The starting design is a 71-residue minibinder that lies across strands and helices of its target, a nitroreductase family deazaflavin-dependent oxidoreductase from Actinomycetes.

Target sequence: MNRSYLRPSWPARVIGGRMARLFQPAVVHTLTVPGRVTGRPRSIAVAVLEHAGEQYLVSAYGDSEWSRNMRAAGHARLRDRSGTRLIETAEVPPEERSPLLTEYLRKYGRFPTVQRSFDTLPDSADHPTFRIVSQRPA

Starting binder: GPPLTAIVDQEPPDPGGGEFSTARVHVRLVDDRTGRVVFEKTYRDVLAPPDDPANRRFIAEAAVAKALAEQ

Backbone model:
Amino acid sequence: MNRSYLRPSWPARVIGGRMARLFQPAVVHTLTVPGRVTGRPRSIAVAVLEHAGEQYLVSAYGDSEWSRNMRAAGHARLRDRSGTRLIETAEVPPEERSPLLTEYLRKYGRFPTVQRSFDTLPDSADHPTFRIVSQRPA
Amino acid sequence: GPPLTAIVDQEPPDPGGGEFSTARVHVRLVDDRTGRVVFEKTYRDVLAPPDDPANRRFIAEAAVAKALAEQ
Repeated sequence: MNRSYLRPSWPARVIGGRMARLFQPAVVHTLTVPGRVTGRPRSIAVAVLEHAGEQYLVSAYGDSEWSRNMRAAGHARLRDRSGTRLIETAEVPPEERSPLLTEYLRKYGRFPTVQRSFDTLPDSADHPTFRIVSQRPA
Repeated sequence: GPPLTAIVDQEPPDPGGGEFSTARVHVRLVDDRTGRVVFEKTYRDVLAPPDDPANRRFIAEAAVAKALAEQ
């Protein structure tokens, strides 16, 4: 438990409007991917990015164990409050990522660590991105 | 408006190694003049990236802004 004391000294309406997404019902999903070495399921929490009618998974903090597993498997389970879906993915080539990463930053770059990651890793090749190409109930 | 102090209590996000989870954030707005709590709410399912002091400060500021808008 972390406690902070703040004295509001600026117009809260300006900040509040920018922050509305933080308080929407969770866009967070549990992604379960077969491990690329052992085959054992590995679960992590991810945000699903919606863009132009498609859904994407983005590795915002760089290449990661989940993104390497996702690349190797091409399929996963995706669970939210309404249930579990079986998904298949296709990795987005680095040269096609820019509009997706721009949208990701527009939505999540207000978090200091997200912005810092993209500042440190400006190359789209360092942000594995996967399009969800099919899904069905588990 | 009246001088207020916001007391923000944040649970750390789930340490499960993901890029986003949810956190619980409790906000109290206290009237500095009287010491009375004039607004109190728990925001559940607040979007939270991995635990980091910068993210905690940002989330606290956002929660206070939301509480002030709802007051």

The binder's first strand pairs with target Asn2, Ser4 and Leu6. A loop carrying Glu19 and Phe20 reaches target Ala45, Tyr61 and Tyr108, while the binder's helix covers target Leu22, Phe23 and Phe111. All structures here are computed, and every verdict on binding is a prediction drawn from them, with nothing measured.

Each variant is made from the best design so far, called the incumbent, and compared with it. Residues belong to the binder unless marked as the target's.

Problem. Gly18 grazes target Ile44 and Ala45, and Phe20 rests against target Ala47, Tyr108 and Phe111. Does mutating Gly18 to Val and Phe20 to Trp improve predicted affinity?

Solution. No, predicted affinity drops, and the starting design stays. Trp20 keeps target Tyr108 and Phe111 and hydrogen-bonds to target Tyr104, but Val18 finds no steady partner and Glu19 loses its backbone hydrogen bond to target Ala45. The added bulk may push the loop out of position.

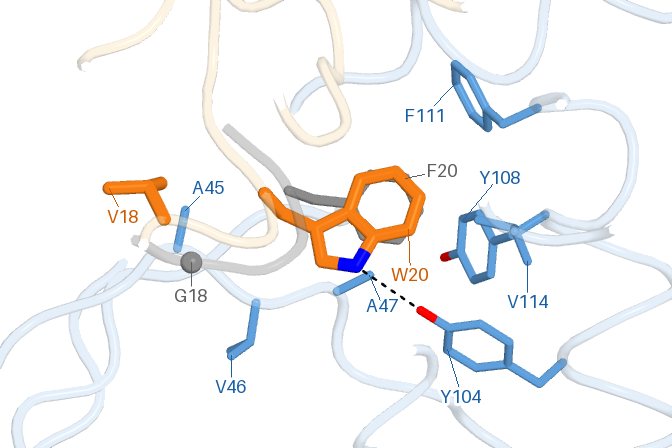
Phe20 to Trp and Gly18 to Val near target Ala45, Tyr104, Tyr108 and Phe111, with old side chains gray, new ones orange and target residues blue. Throughout, dashed lines are the polar contacts of just the one model drawn; the text counts only contacts that most of the models share.

Problem. Neither Pro15, in the same loop, nor Val25, in the second strand, has a lasting target contact. Is the variant with Pro15 to Leu and Val25 to Ile predicted to bind more tightly?

Solution. Yes, far more tightly in the model, and it becomes the incumbent. Leu15 forms a backbone hydrogen bond with target Ala45, and Phe20 gains one with target Val46, while Ile25 has no steady partner. Replacing proline frees the backbone and supplies an amide hydrogen, which plausibly helps the loop pair with the target strand, though neither mutation is tested alone.

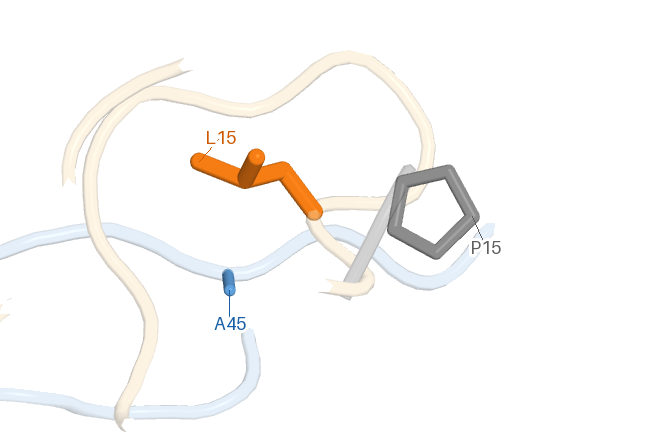
Pro15 to Leu beside target Ala45, with the old binder laid onto the new pose.

Problem. Val8 pairs its backbone with target Ser4, while Asp52 touches target Thr113 and forms a salt bridge with target Arg116. How do Val8 to Thr and Asp52 to Gln affect the modelled bound state?

Solution. It is predicted to be greatly destabilised, so the incumbent stands. Thr8 keeps the strand pairing, but neutral Gln52 loses the salt bridge, and the newly gained backbone bonds of Leu15 and Phe20 disappear. Either loss could contribute.

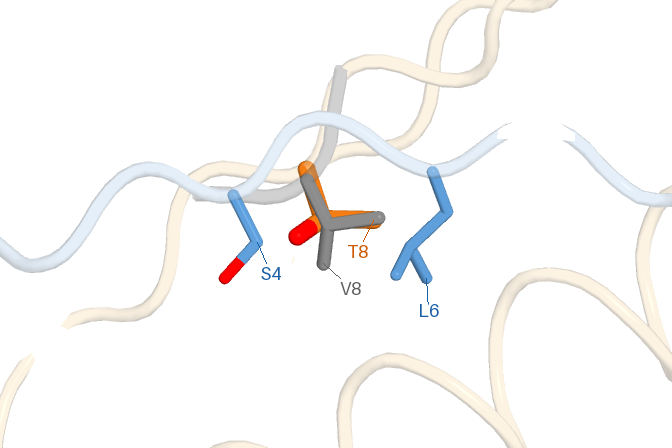
Val8 to Thr beside target Ser4 and Leu6.

Problem. Ser21 brushes target Val28 and Ala45, and Asp51 only just reaches target Asn2. Could you tell me whether Ser21 to Phe with Asp51 to Asn improves predicted affinity?

Solution. No, predicted affinity drops, and the variant is set aside. Phe21 settles against target Ala45, but the backbone bonds from Leu15 to target Ala45 and from Phe20 to target Val46 are lost. Asn51 remains marginal. The new ring may crowd the paired backbones.

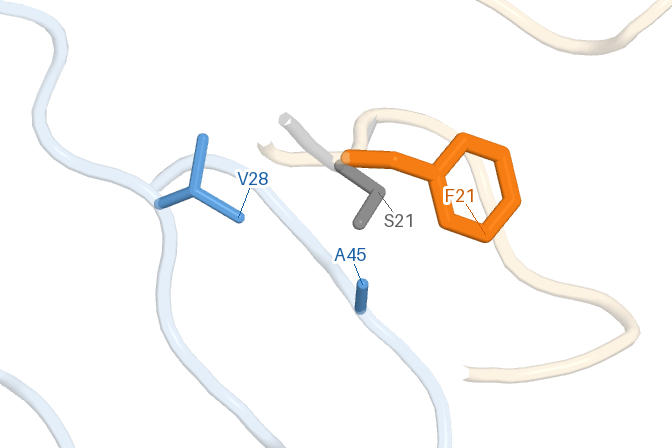
Ser21 to Phe beside target Val28 and Ala45.

Problem. Gln10 pairs its backbone with target Asn2, Glu11 touches target Met1, and helical Ala62 meets target Met19. Do Gln10 to Phe, Glu11 to Leu and Ala62 to Gly give tighter predicted binding than the incumbent has?

Solution. No, predicted binding is much looser, and none is kept. Phe10 preserves the pairing, but Leu11 leaves target Met1, Gly62 scarcely reaches target Met19, and Leu15 and Phe20 again lose backbone bonds. Glycine may also weaken the helix.

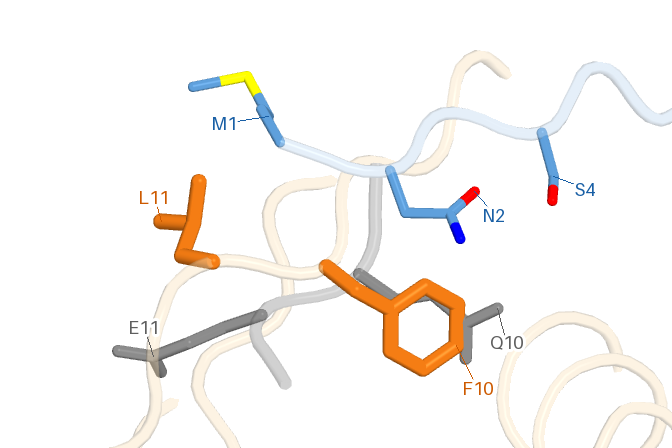
Gln10 to Phe and Glu11 to Leu near target Met1, Asn2 and Ser4.

Problem. Leu15 bonds through its backbone to target Ala45, and Thr22, in the second strand, leans on target Val28. How would you characterise the impact of Leu15 to Glu and Thr22 to Pro on the bound state?

Solution. The modelled complex is strongly destabilised, and the incumbent remains. Pro22 still touches target Val28, but Glu15 has no steady contact and Phe20 loses its bond to target Val46. A charge may be unwelcome beside this nonpolar target strand, and proline generally fits poorly within a strand.

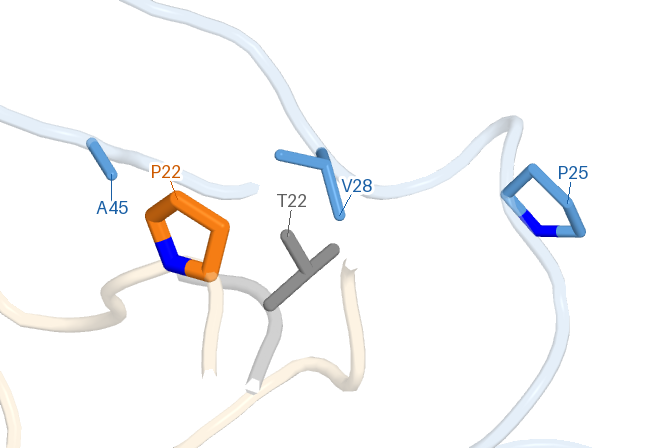
Thr22 to Pro near target Pro25, Val28 and Ala45.

Problem. Glu19 lies along target Ser59 to Tyr61 and hydrogen-bonds to target Ala45, Ala60 and Tyr104. Val46 touches target Leu22 and Phe23, and Ala54 touches target Pro112. Do Glu19 to Asn, Val46 to Ala and Ala54 to Ser improve predicted affinity?

Solution. No, predicted affinity drops sharply, and the variant is discarded. Asn19 keeps those hydrogen bonds and adds one to target Val58, while Ser54 bonds to target Arg116. However, the mutated residues stop packing against target Ser59, Tyr61, Leu22 and Pro112, and Leu15 and Phe20 lose backbone bonds. The new polar contacts apparently cannot repay the poorer fit.

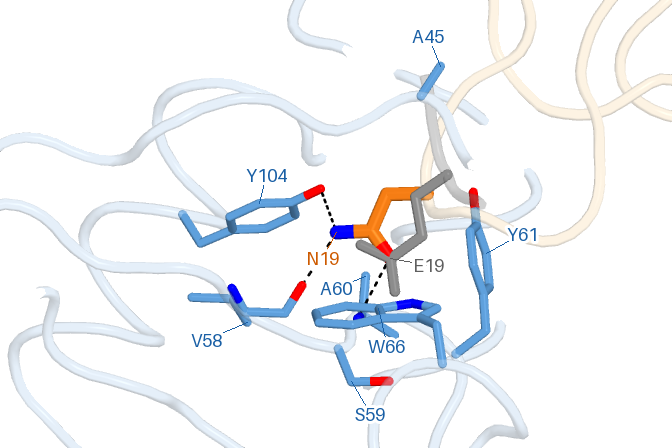
Glu19 to Asn among target Val58, Ser59, Ala60, Tyr61 and Tyr104.

Problem. Arg28 sits near the like charge of target Arg3, Asn55 hydrogen-bonds to target Thr113, and Lys66 lies on target Phe23. Is the variant with Arg28 to Glu, Asn55 to Asp and Lys66 to Asn expected to bind more tightly?

Solution. No, it is expected to bind less tightly, so the incumbent holds. Glu28 removes the like-charge pairing without finding a partner, Asp55 keeps target Thr113, and Asn66 shifts to target Ala20. Leu15, Glu19 and Phe20 all lose backbone bonds, a distant effect that the local contacts do not explain.

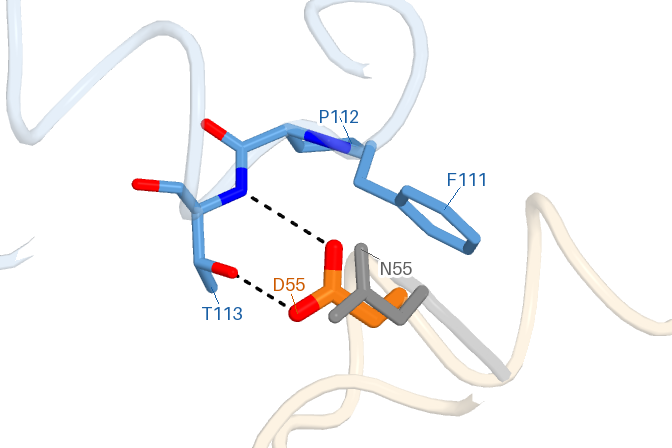
Asn55 to Asp beside target Phe111, Pro112 and Thr113.

Problem. On the helix, Phe58 nestles among target Leu22, Arg110, Phe111 and Pro112, and Leu68 touches target Pro8. What do Phe58 to Ser and Leu68 to Ile do to the bound state?

Solution. They greatly destabilise it in the model and are dropped. Ile68 still meets target Pro8, whereas Ser58 hardly reaches the ring's former partners. With no contacts changing elsewhere, the likeliest cause is the hydrophobic gap left by a small polar side chain.

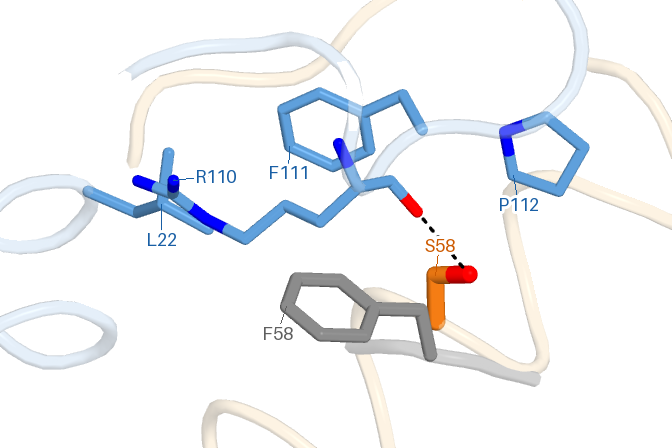
Phe58 to Ser among target Leu22, Arg110, Phe111 and Pro112.

Problem. Ala6 pairs with and rests against target Leu6, and Gly18 skims target Ile44, Ala45 and Trp66. Would Ala6 to Leu with Gly18 to Asp raise the computed affinity?

Solution. No, computed affinity falls steeply, leaving the incumbent in place. The binder's new Leu6 keeps the old contacts, Asp18 only grazes target Tyr61, and Leu15, Glu19 and Phe20 lose backbone bonds. As with valine earlier, the loop may miss glycine's small size and flexibility.

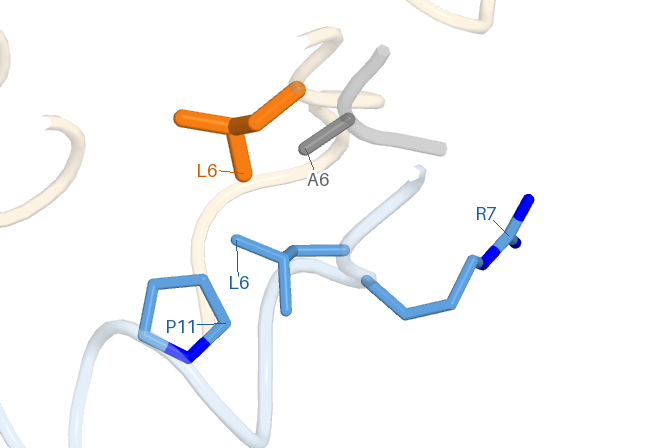
Binder Ala6 to Leu near target Leu6, Arg7 and Pro11.

Problem. Gly1 has no steady target contact, and Tyr43, in the third strand, rests on target Phe23. Does the variant with Gly1 to Pro and Tyr43 to His bind more tightly in the model?

Solution. Yes, it is predicted to bind more tightly and becomes the incumbent. Pro1 stays free and His43 keeps target Phe23. Asp45 gains a backbone bond with target Ala26, and Leu47 packs against that residue while giving up its backbone bond to target Leu22. The smaller ring may let this stretch resettle, although its effect is not isolated.

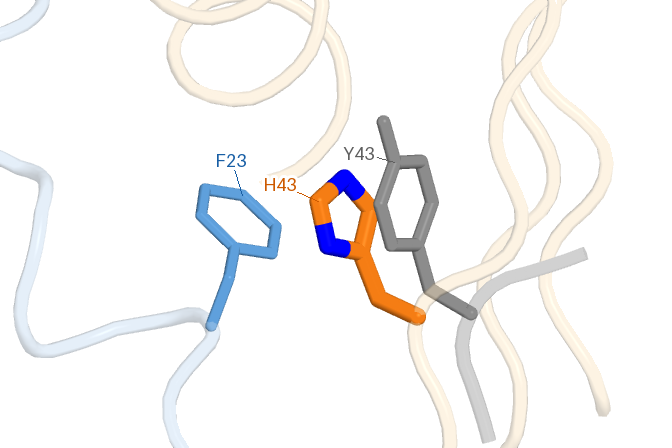
Tyr43 to His beside target Phe23.

Problem. Ser21 lightly meets target Val28 and Ala45, Thr22 contacts target Ala26 and Val28, and Pro50 lies against target Tyr61. How would you describe the effect of Ser21 to Ala, Thr22 to Pro and Pro50 to Ala on the bound state?

Solution. It is heavily destabilised in the prediction, and the incumbent stays. Pro22 loses target Ala26, as does the backbone of Asp45, and Ala50 barely reaches target Tyr61. Strand distortion by proline is again plausible, but the lost ring packing at position 50 may matter too.

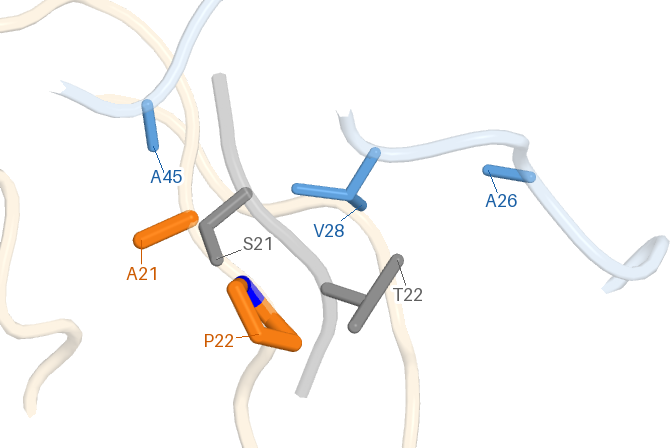
Thr22 to Pro and Ser21 to Ala near target Ala26, Val28 and Ala45.

Problem. Pro12 grazes target Met1 and Asn2, Thr34 has no lasting contact, and Lys66 touches target Phe23. Can you say whether Pro12 to Ser, Thr34 to Ser and Lys66 to Asn improve predicted affinity?

Solution. Yes, predicted affinity improves, and all are carried forward. Ser12 hydrogen-bonds to target Asn2, Ser34 remains free, and Asn66 keeps target Phe23. Leu15 also packs against target Ala45, and Ala65 against target Ala12. The serine's bond may secure the end of the paired strand. Lys66 to Asn also appeared in a losing variant, so its own value is unclear.

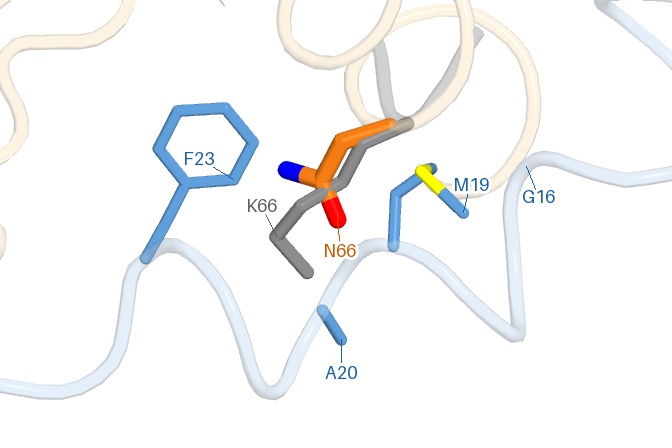
Lys66 to Asn near target Gly16, Met19, Ala20 and Phe23.

Problem. Phe20 pairs its backbone with target Ala45 and Val46 and sits against target Ala47, Tyr108 and Phe111. Ala69 touches target Gly16. Is tighter binding predicted with Phe20 to Leu and Ala69 to Gly?

Solution. No, looser binding is predicted, and neither is kept. Leu20 retains the same partners, but Glu19 loses its bond to target Tyr104, Ile59 leaves target Phe111, and Gly69 makes only glancing contact. Leucine may fill this aromatic site less well, and glycine may fray the helix end.

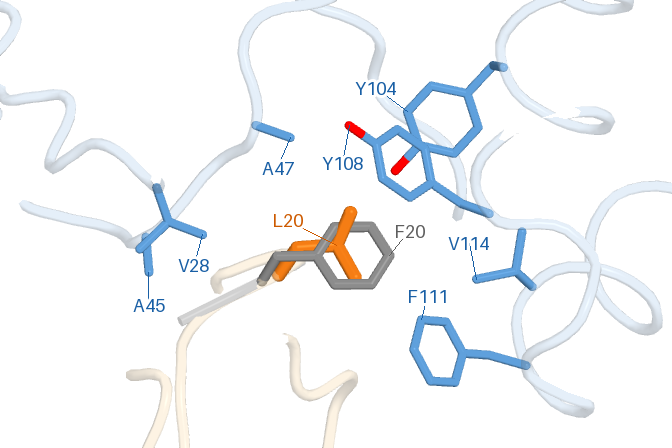
Phe20 to Leu among target Ala47, Tyr104, Tyr108 and Phe111.

Problem. Gln10 pairs with target Asn2, Glu19 lies along target Ser59 to Tyr61 with hydrogen bonds to target Ala45, Ala60 and Tyr104, and the binder's Ala60 touches target Leu6. How do Gln10 to Ser, Glu19 to Tyr and Ala60 to Arg change the bound state?

Solution. The computed complex is much less stable, so the incumbent stands. Ser10 keeps its pairing and Arg60 bonds to target Ser4. Tyr19 abandons glutamate's partners for target Ile44 and Trp66, and Leu15 and Phe20 lose their bonds to target Ala45. The ring is probably too large for the polar niche.

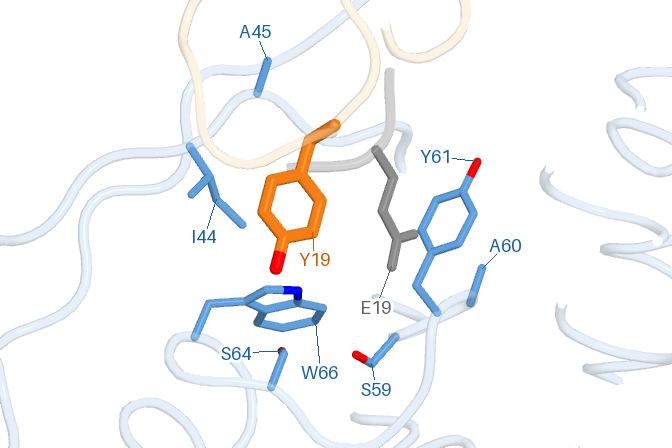
Glu19 to Tyr near target Ile44, Ser59, Ala60, Tyr61 and Trp66.

Problem. Gly16 brushes target Ser43 and Ile44, and Pro50 rests on target Tyr61. Does expected affinity improve with Gly16 to Ile and Pro50 to Trp?

Solution. No, expected affinity drops a long way, and the variant is set aside. Neither new residue makes a steady contact, and Ser12 and Leu15 lose their hydrogen bonds. Glycine and proline likely shape these loops in ways that bulky hydrophobic residues cannot.

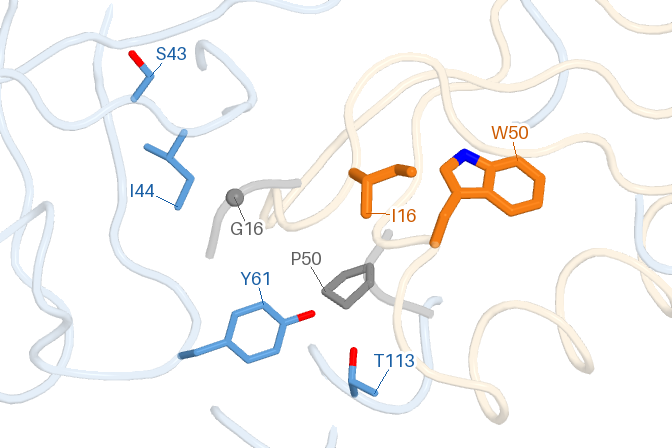
Pro50 to Trp and Gly16 to Ile with target Ser43, Ile44, Tyr61 and Thr113.

Problem. Glu11 now only grazes target Met1. Asp45 touches target Pro25, pairs with target Ala26 and forms a salt bridge with target Arg81. Is the variant with Glu11 to Phe and Asp45 to Phe predicted to bind more tightly than the incumbent?

Solution. No, far less tightly in the model, and it is discarded. Phe11 gains packing with target Met1, but Phe45 gives up the salt bridge and backbone bond for a faint touch on target Ala26. Ser12, Leu15 and Glu19 also lose hydrogen bonds. An acid probably suits the spot facing the target's arginine better than a ring does.

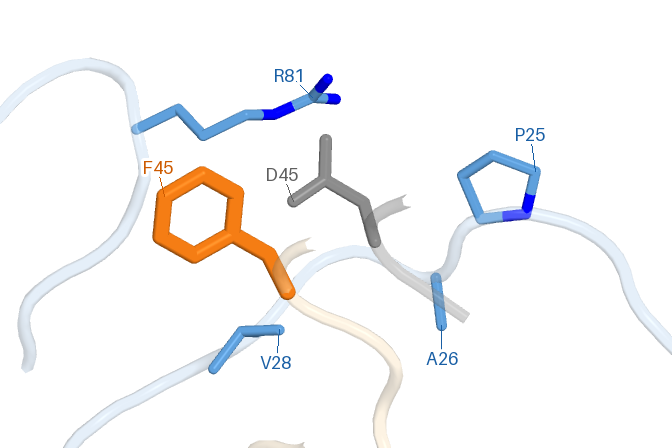
Asp45 to Phe near target Pro25, Ala26, Val28 and Arg81.

Problem. In the binder's helix, Ala60 meets target Leu6, and Ala62 meets target Met19 and Phe23. What is the impact of Ala60 to Glu and Ala62 to Met on the bound state?

Solution. It is predicted to be strongly destabilised, and the incumbent remains. Glu60 hydrogen-bonds to target Ser4, and Met62 trades target Met19 for target Leu22, but Ser12, Leu15 and Phe20 lose hydrogen bonds. Longer side chains on the helix may shift the whole binder.

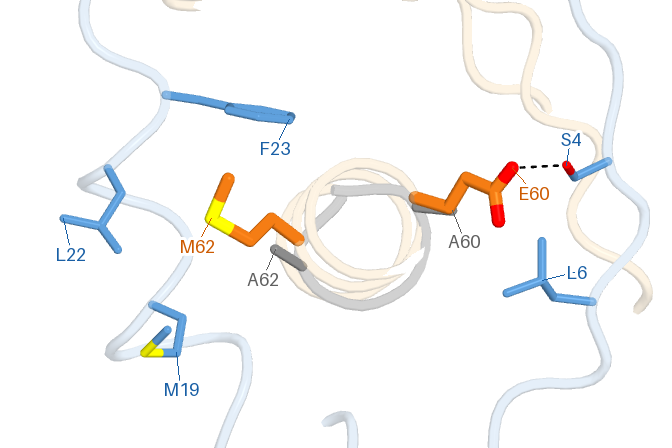
Ala62 to Met and Ala60 to Glu near target Ser4, Leu6, Met19, Leu22 and Phe23.

The best design overall carries Gly1 to Pro, Pro12 to Ser, Pro15 to Leu, Val25 to Ile, Thr34 to Ser, Tyr43 to His and Lys66 to Asn. It is predicted to bind far better than the start, through a confidently modelled interface.

Final binder: PPPLTAIVDQESPDLGGGEFSTARIHVRLVDDRSGRVVFEKTHRDVLAPPDDPANRRFIAEAAVANALAEQ

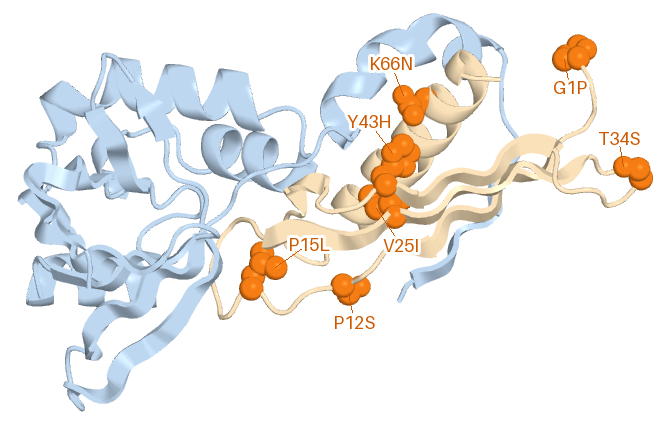
The final complex, with the target pale blue, the binder pale orange and side chains that differ from the start as orange spheres.

The predictions favor a binder that pairs its backbone with the target's: positions 6, 8 and 10 with the target's N-terminal strand, positions 15, 19 and 20 with target Ala45 and Val46, and position 45 with target Ala26. The loop pairing is fragile, and most losing variants disturb it. It fares best with leucine at 15, glycines at 16 and 18, and serine at 21.

Because the mutations come in groups, individual side-chain preferences are inferences. The models favor phenylalanines at 20 and 58 around target Phe111, glutamate at 19 beside target Tyr104, and aspartates at 45 and 52 facing target Arg81 and Arg116. They also favor a small hydrogen-bonding residue at 12, histidine at 43, proline at 50 and alanines at 60 and 62. They argue against proline at 15 or 22, added bulk in the contact loops, removal of the salt-bridging acids, and new side-chain contacts gained at the cost of the loop's backbone pairing.